# Tuning a minibinder against an SCP2 domain protein

The starting design is a helical minibinder of 74 residues, and the prediction cannot place it on its target with any confidence. That target is an SCP2 sterol-binding domain-containing protein from a Saprospiraceae bacterium.

Target sequence: MTVKEFLNNLPNRVEPEALAGKESLFHFEISGEDGGDYTVKIADNQIEVMDGLVGDAKCTVKAKSKNFLKVINGETKAMMAVMMGKVKISNLSEMMEFAKYLGF

Starting binder sequence: SELSIDEFIDDLTEYFEEEKEEGDMNDFGKSLLAAVKAGDKKKVLELLEAKHETNEEQSELLKFVLDALRKSAQ

Computed backbone of the complex, before any changes:
């Protein structure tokens, strides 16, 4: 499973009711094999995923694809990955609020 | 419930088991691994405190972890 495939499936993993009243915008800057830049917008009871860095992100996630995939696959706990510098998160409060919708 | 030093050590142990296959580990990681292998909980806390003082970008996470661990030790 690639990073793009994982992110593009996020809208299918969340019930619209769980997103009621929630708004945010995340940039994912994933380097390495099958990486890329992605925008994940949470608004209007839905998640929208776009290629590239669109809009003004409240939180930016930077990681190598291998390290990102280890976290979303449950092989590495997110807190350990962030603490060890394998995943960089610019706004921890925003990430902690939206982590379960983003697969963390 | 609150993060305990024992749970944190378990999480570190699991992380280091996964990382052994990649070969590369920075000095912070090497020091933590050595402290975990020695069962030196005090050294683990000292390493986290030192990292918190020198790493602005992760300072908020390290502050959160240290606060939780200090609280569980009371």
């Amino acid at each position: 499973m690639t990073v793009k495939e994982f992110l593009n499936n996020l809208p299918n993993r969340v019930e619209p009711e769980a997103l009621a009243g929630k708004e945010s915008l995340f940039h994912f800057e994933i380097s390495g094999e099958d990486g890329g830049d992605y925008t994940v917008k949470i608004a209007d009871n839905q998640i929208e995923v776009m290629d590239g860095l669109v809009g003004d992100a409240k939180c930016t996630v930077k990681a190598k694809s291998k390290n990102f995939l280890k976290v979303i696959n449950g092989e590495t706990k997110a807190m350990m990955a962030v603490m060890m510098g394998k995943v960089k998160i610019s706004n921890l409060s925003e990430m902690m609020e939206f982590a379960k919708y983003l697969g963390f | 419930s609150e993060l305990s030093i024992d749970e944190f050590i378990d999480d570190l142990t699991e992380y280091f088991e996964e990382e052994k296959e990649e070969g590369d580990m920075n000095d912070f990681g090497k020091s933590l691994l050595a402290a975990v292998k020695a069962g030196d909980k005090k050294k683990v806390l000292e390493l986290l405190e030192a990292k918190h003082e020198t790493n602005e970008e992760q300072s908020e996470l390290l502050k959160f972890v240290l606060d939780a661990l200090r609280k569980s030790a009371q």

Both the structures and the changes in binding are computer predictions, not laboratory measurements. Each mutant is built from, and compared with, the best design so far, called the reference. All swaps are in the binder, and target residues are marked as such.

## N26T and K51E

The mutant carrying N26T and K51E scores above the starting design. The binder now has a defined position on the target, yet neither T26, in a loop, nor E51, in helix 3, makes a lasting contact. The effect may be indirect, and it cannot be assigned to one swap. This mutant becomes the reference.

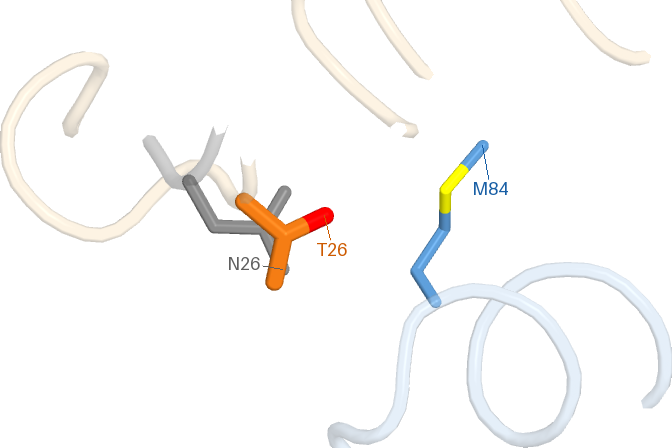
N26T is shown near target M84, with the old side chain in gray, the new one in orange and the target in blue. Throughout, dashed lines are the polar contacts of just the one model drawn; a bond that most other predictions lack is treated as absent in the text.

## E18Y, E19V, L48H and E60N

Together, E18Y, E19V, L48H and E60N come out far behind in the prediction. In the reference, helix 1 uses E18 to graze target E75 and T76, and E19 to form a salt bridge with target K70. L48 in helix 3 brushes target M83, while E60 in helix 4 rests on target L92 and hydrogen-bonds to target S93.

The mutant has no reliable placement and is discarded. Valine cannot keep a salt bridge, and the shorter asparagine may not reach the partners of E60, but any of the swaps could be responsible.

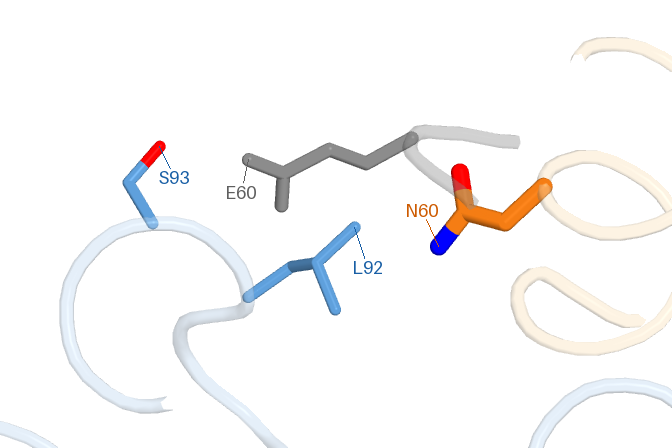
E60N is shown with target L92 and S93, the mutant overlaid on the reference pose.

## L48Y

L48Y alone scores far below the reference, which is retained. Leucine has only a glancing contact with target M83, yet with tyrosine the binder no longer docks convincingly. The larger ring and its polar hydroxyl may fit poorly against the target or among the binder's own helices. A light contact does not guarantee that a position is free to change.

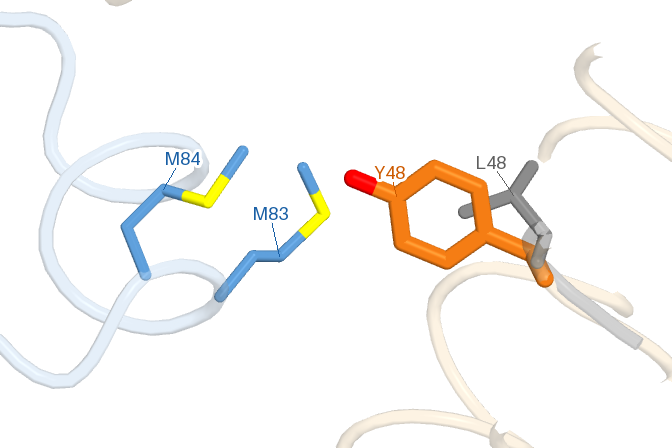
L48Y is shown beside target M83 and M84.

## F8M, G29Q, L32F and L62A

The calculation strongly disfavors the combination of F8M, G29Q, L32F and L62A. In the reference, F8 in helix 1 lies against target M79, M80 and M83. In helix 2, G29 skims target M84 and L32 leans on it, while L62 in helix 4 meets target M83.

Every swap thus alters the fit to one methionine-rich patch, and the mutant finds no settled pose. Added bulk at 29 and 32, with less at 8 and 62, plausibly spoils the match in shape. None is kept.

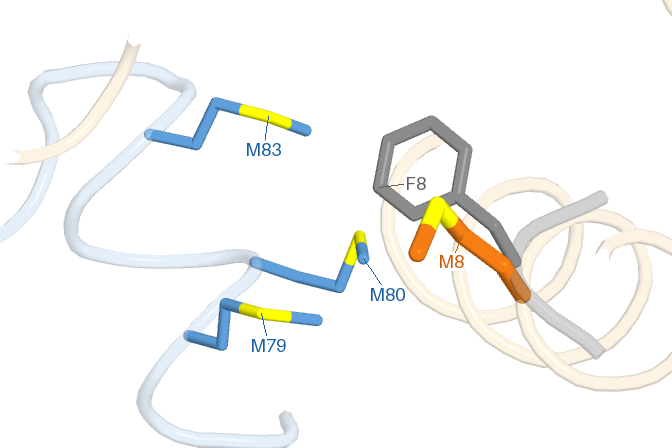
F8M is shown with target M79, M80 and M83, the mutant overlaid on the reference pose.

## F8K and Y15M

With F8K and Y15M, the mutant comes out far behind. Both swaps remove aromatic rings from helix 1: F8 covers target M79, M80 and M83, and Y15 covers target T76, M80 and M84. Without them the placement becomes uncertain. Burying a charged lysine among methionines is probably costly, although the lost tyrosine may matter as much. The reference stands.

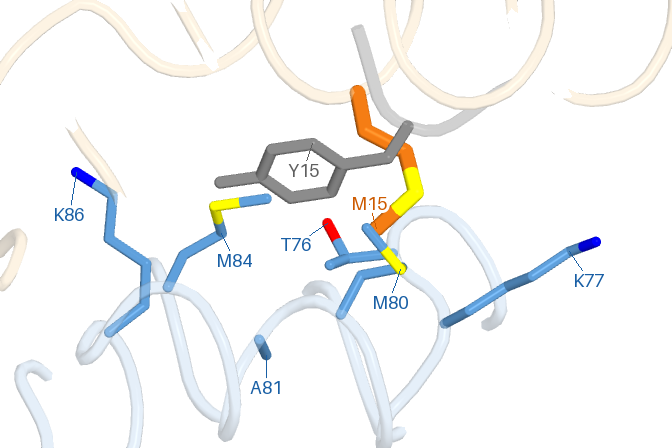
Y15M is shown among target residues including T76, M80 and M84.

## L48E and Q58E

The pair L48E and Q58E scores far below the reference and is dropped. Q58, in helix 4, hydrogen-bonds to the backbone of target V82. Its amide can donate a hydrogen to a backbone carbonyl, which charged glutamate cannot. L48E also puts a charge where leucine brushes target M83. Either change could explain why no dependable pose remains.

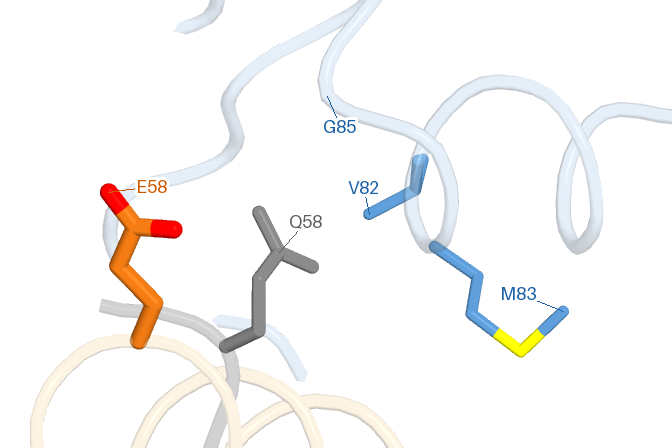
Q58E is shown with target V82, M83 and G85, the mutant overlaid on the reference pose.

## F8V, D11N, E60A and L61Q

The set F8V, D11N, E60A and L61Q is heavily disfavored. In the reference, D11 in helix 1 forms a salt bridge with target K77, and L61 in helix 4 nestles among target V82, M83 and L92. The swaps neutralize the former and make the latter polar, while removing the F8 ring and the E60 side-chain group that can bond to target S93. The binder cannot be placed reliably, and the possible causes cannot be separated. The reference is unchanged.

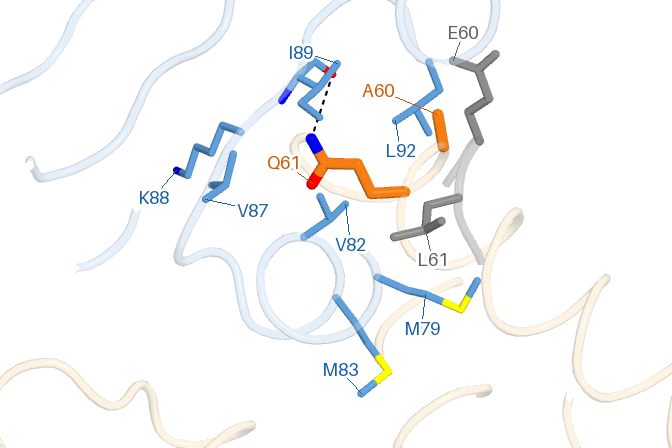
L61Q and E60A are shown with target residues including V82, M83 and L92.

## D11E

D11E scores below the reference and is not kept. Aspartate lies against target K77 and pairs with its charge, whereas glutamate lies against target M80 instead. The charge is the same, so the extra methylene group probably leaves the carboxylate in a less suitable spot.

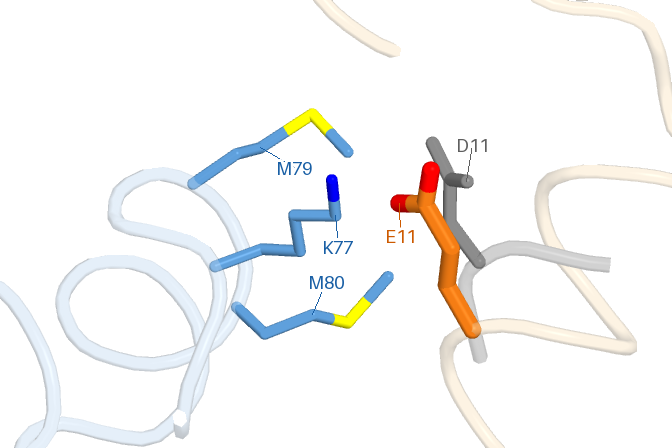
D11E is shown with target K77, M79 and M80.

## L33S and L47V

L33S and L47V come out ahead in the prediction. Neither position, in helices 2 and 3 respectively, has a persistent target contact before or after. Elsewhere, binder F28 gains packing against target M83 and M84, and binder E22 gains a salt bridge with target K66. The smaller side chains may let the helices settle differently, bringing other residues into reach. Both swaps are carried forward.

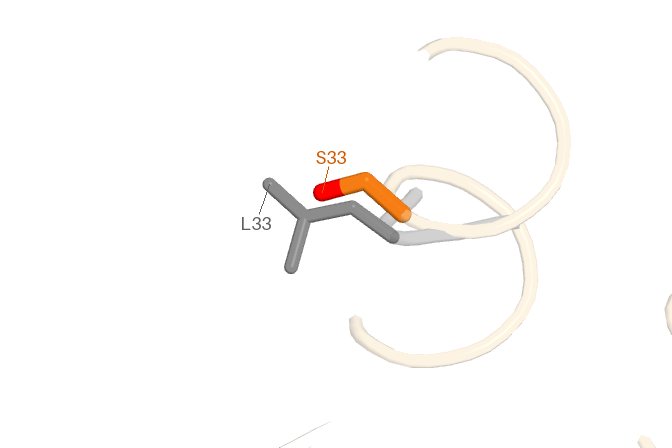
L33S is shown with no target residue close enough to draw.

## L12A

L12A is favored by the calculation and joins the reference. Alanine keeps this helix 1 position in contact with target M80. Binder V65 now reaches target M83, although the salt bridge from D11 to target K77 is lost. A smaller side chain may allow a snugger fit over the methionines, worth more than the ion pair.

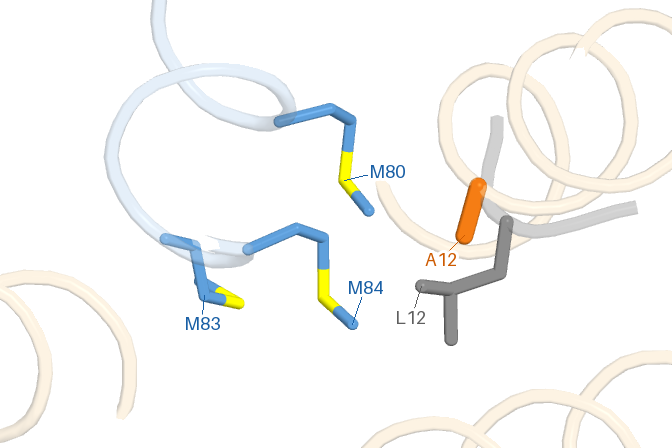
L12A is shown with target M80, M83 and M84.

## A12L and E60I

The mutant with A12L and E60I scores far below the reference and is set aside. L12 still meets target M80, the salt bridge to target K77 returns, and V65 leaves target M83. I60 keeps the packing on target L92 but cannot form glutamate's side-chain hydrogen bond to target S93.

A12L merely undoes the previous gain, so the size of this drop suggests that E60I has a cost of its own. Hydrophobic contact alone seems insufficient at position 60.

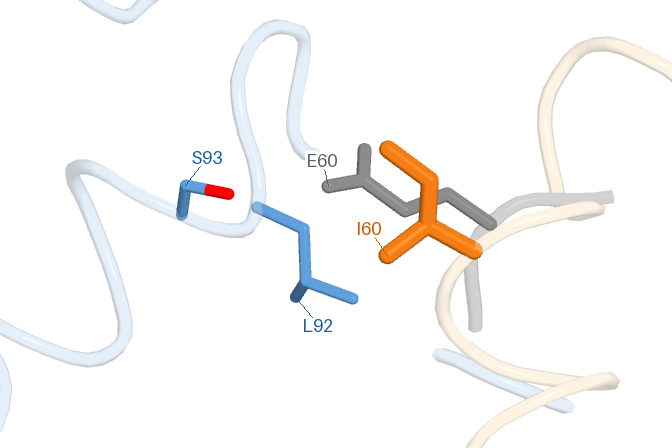
E60I is shown with target L92 and S93.

## Y15Q

Y15Q comes out far behind, so tyrosine stays. Its ring spans target T76, M80 and M84, and with glutamine the binder loses its defined pose. This single swap shows that position 15 matters by itself, probably because a flexible, polar side chain cannot replace the broad face that an aromatic ring offers to methionine.

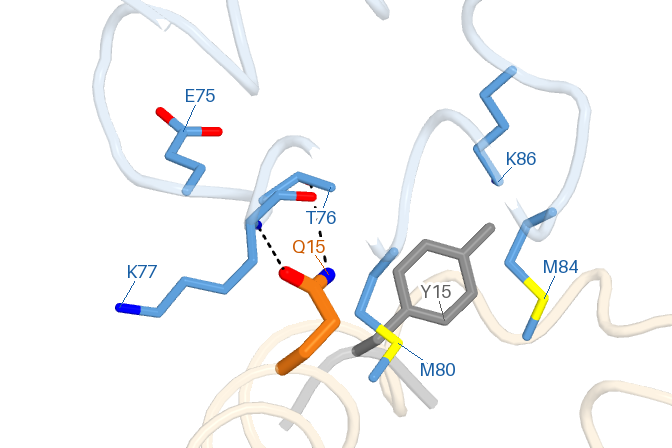
Y15Q is shown with surrounding target residues including T76, M80 and M84.

## E7T, D24E, F64M and D67P

Combined, E7T, D24E, F64M and D67P score above the reference. Only position 64, in helix 4, steadily touches the target: phenylalanine meets target M96, while methionine reaches target L92 as well. Elsewhere, D11 regains its salt bridge with target K77, Q58 adds a hydrogen bond to the backbone of target M83, and V65 loses contact with that residue.

Flexible methionine may fit this surface better, but the swaps at 7 in helix 1, 24 in a loop and 67 in helix 4 could act indirectly. Proline in particular tends to bend or interrupt a helix. All four enter the reference.

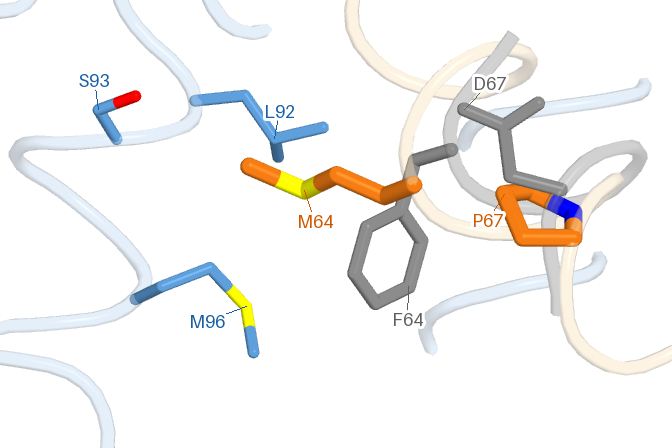
F64M and D67P are shown with target L92, S93 and M96.

## D11A and E57L

The calculation strongly disfavors D11A with E57L, and neither is kept. Each removes a salt bridge, from D11 to target K77 and from E57, in helix 4, to target K88. A11 only grazes target K77, M79 and M80, and L57 makes no stable contact. Also lost are the packing of L48 on target M83, that of V65 on target M79, and the hydrogen bond from Q58 to target V82. The acids may help align the binder over the hydrophobic patch, though their separate roles are unresolved.

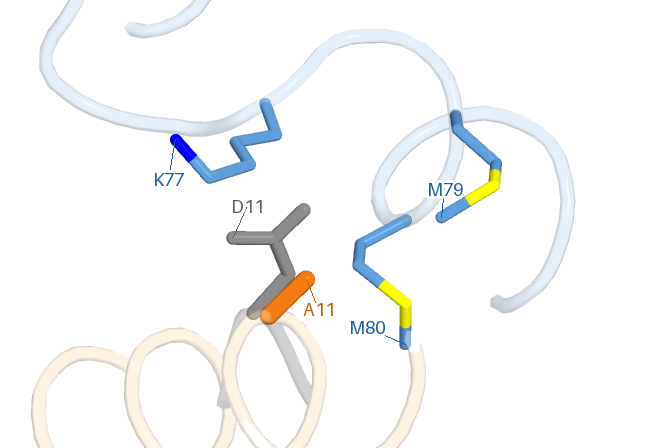
D11A is shown with target K77, M79 and M80.

## M25I and Q58K

M25I and Q58K score about level with the reference, which stays in place. Loop position 25 has no steady contact with either side chain. K58 keeps the packing and backbone hydrogen bond at target M83 but loses the bond to target V82. Like glutamine, lysine is a hydrogen-bond donor, which may explain the tolerance. Other shifts appear to cancel: D11 and L62 gain packing on target M80 and M83 respectively, while L3 and V65 leave target M79.

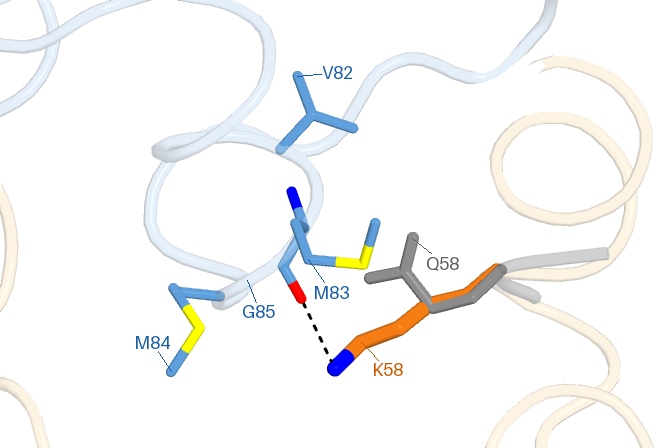
Q58K is shown with target V82, M83, M84 and G85.

## S31A

S31A comes out roughly even and is not adopted. This helix 2 position makes no lasting target contact as serine or alanine. A salt bridge appears between binder E21 and target K86, a reminder that an added contact need not improve predicted binding.

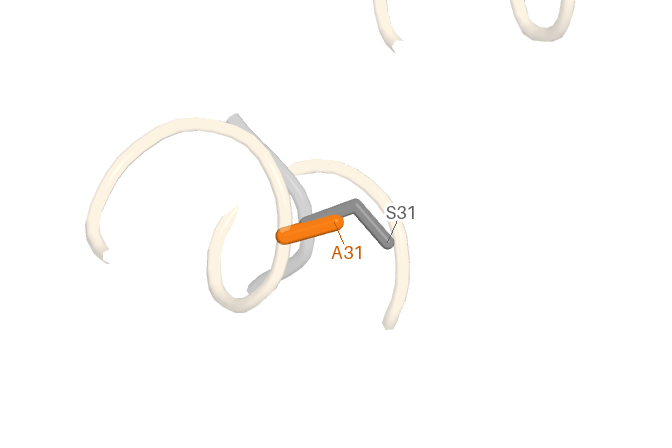
S31A is shown with no target residue near enough to include.

## T13S and Q58K

T13S with Q58K is neither favored nor disfavored, and the reference is retained. Position 13 in helix 1 has no steady contact before or after. K58 again holds target M83 while losing the bond to target V82. E57 and L62 gain packing on target K88 and M83 respectively, and L3 and V65 lose target M79. A similar result with a different partner swap supports the inference that lysine is tolerated at 58.

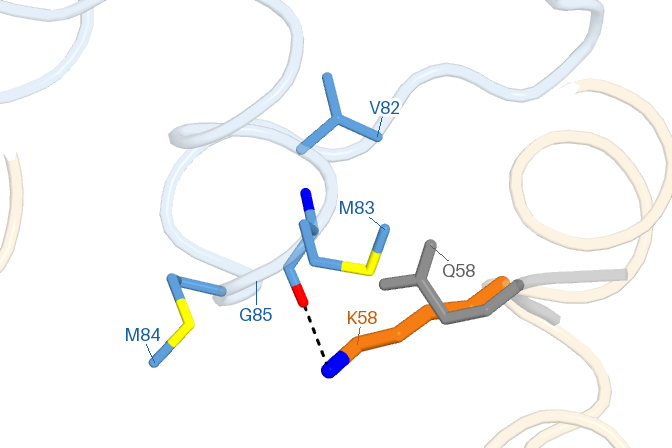
Q58K is shown alongside target residues V82 through G85.

## The final design and what the target wants

The best design is the reference established by E7T, D24E, F64M and D67P, which also carries N26T, K51E, L33S, L47V and L12A. It scores far above the starting design, and its interface is predicted with confidence.

Final binder sequence: SELSIDTFIDDATEYFEEEKEEGEMTDFGKSLSAAVKAGDKKKVLEVLEAEHETNEEQSELLKMVLPALRKSAQ

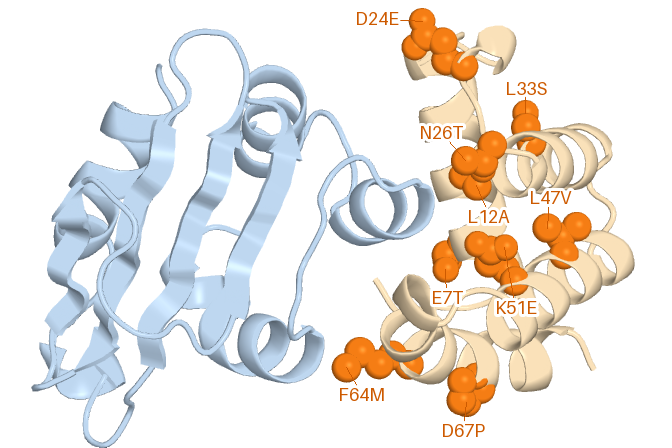
The final complex is shown with the target in pale blue, the binder in pale orange and side chains that differ from the start as orange spheres.

The predictions favor a closely fitted hydrophobic cover over target M79, M80, M83 and M84. Binder F8, Y15, F16 and F28 supply aromatic rings, supported by L3, L48, L61 and V65. Single swaps support tyrosine at 15, leucine at 48 and a small alanine at 12, while the case for F8 and L61 rests on combined swaps. Binder M64 extends the cover to target L92 and M96.

Around this patch, the predictions favor well-placed polar groups. Binder D11, E19 and E57 face target K77, K70 and K88 respectively, with aspartate preferred to glutamate at 11. Binder E60 bonds to target S93, and position 58 suits a donor, glutamine or lysine, for the target backbone.

The changes to avoid, by these calculations, are removing the rings at 8 and 15, adding bulk at 48, putting charged or polar groups into the hydrophobic cover, and stripping away the surrounding acids. Positions outside the contact surface also deserve attention, since swaps there can improve the predicted fit without touching the target.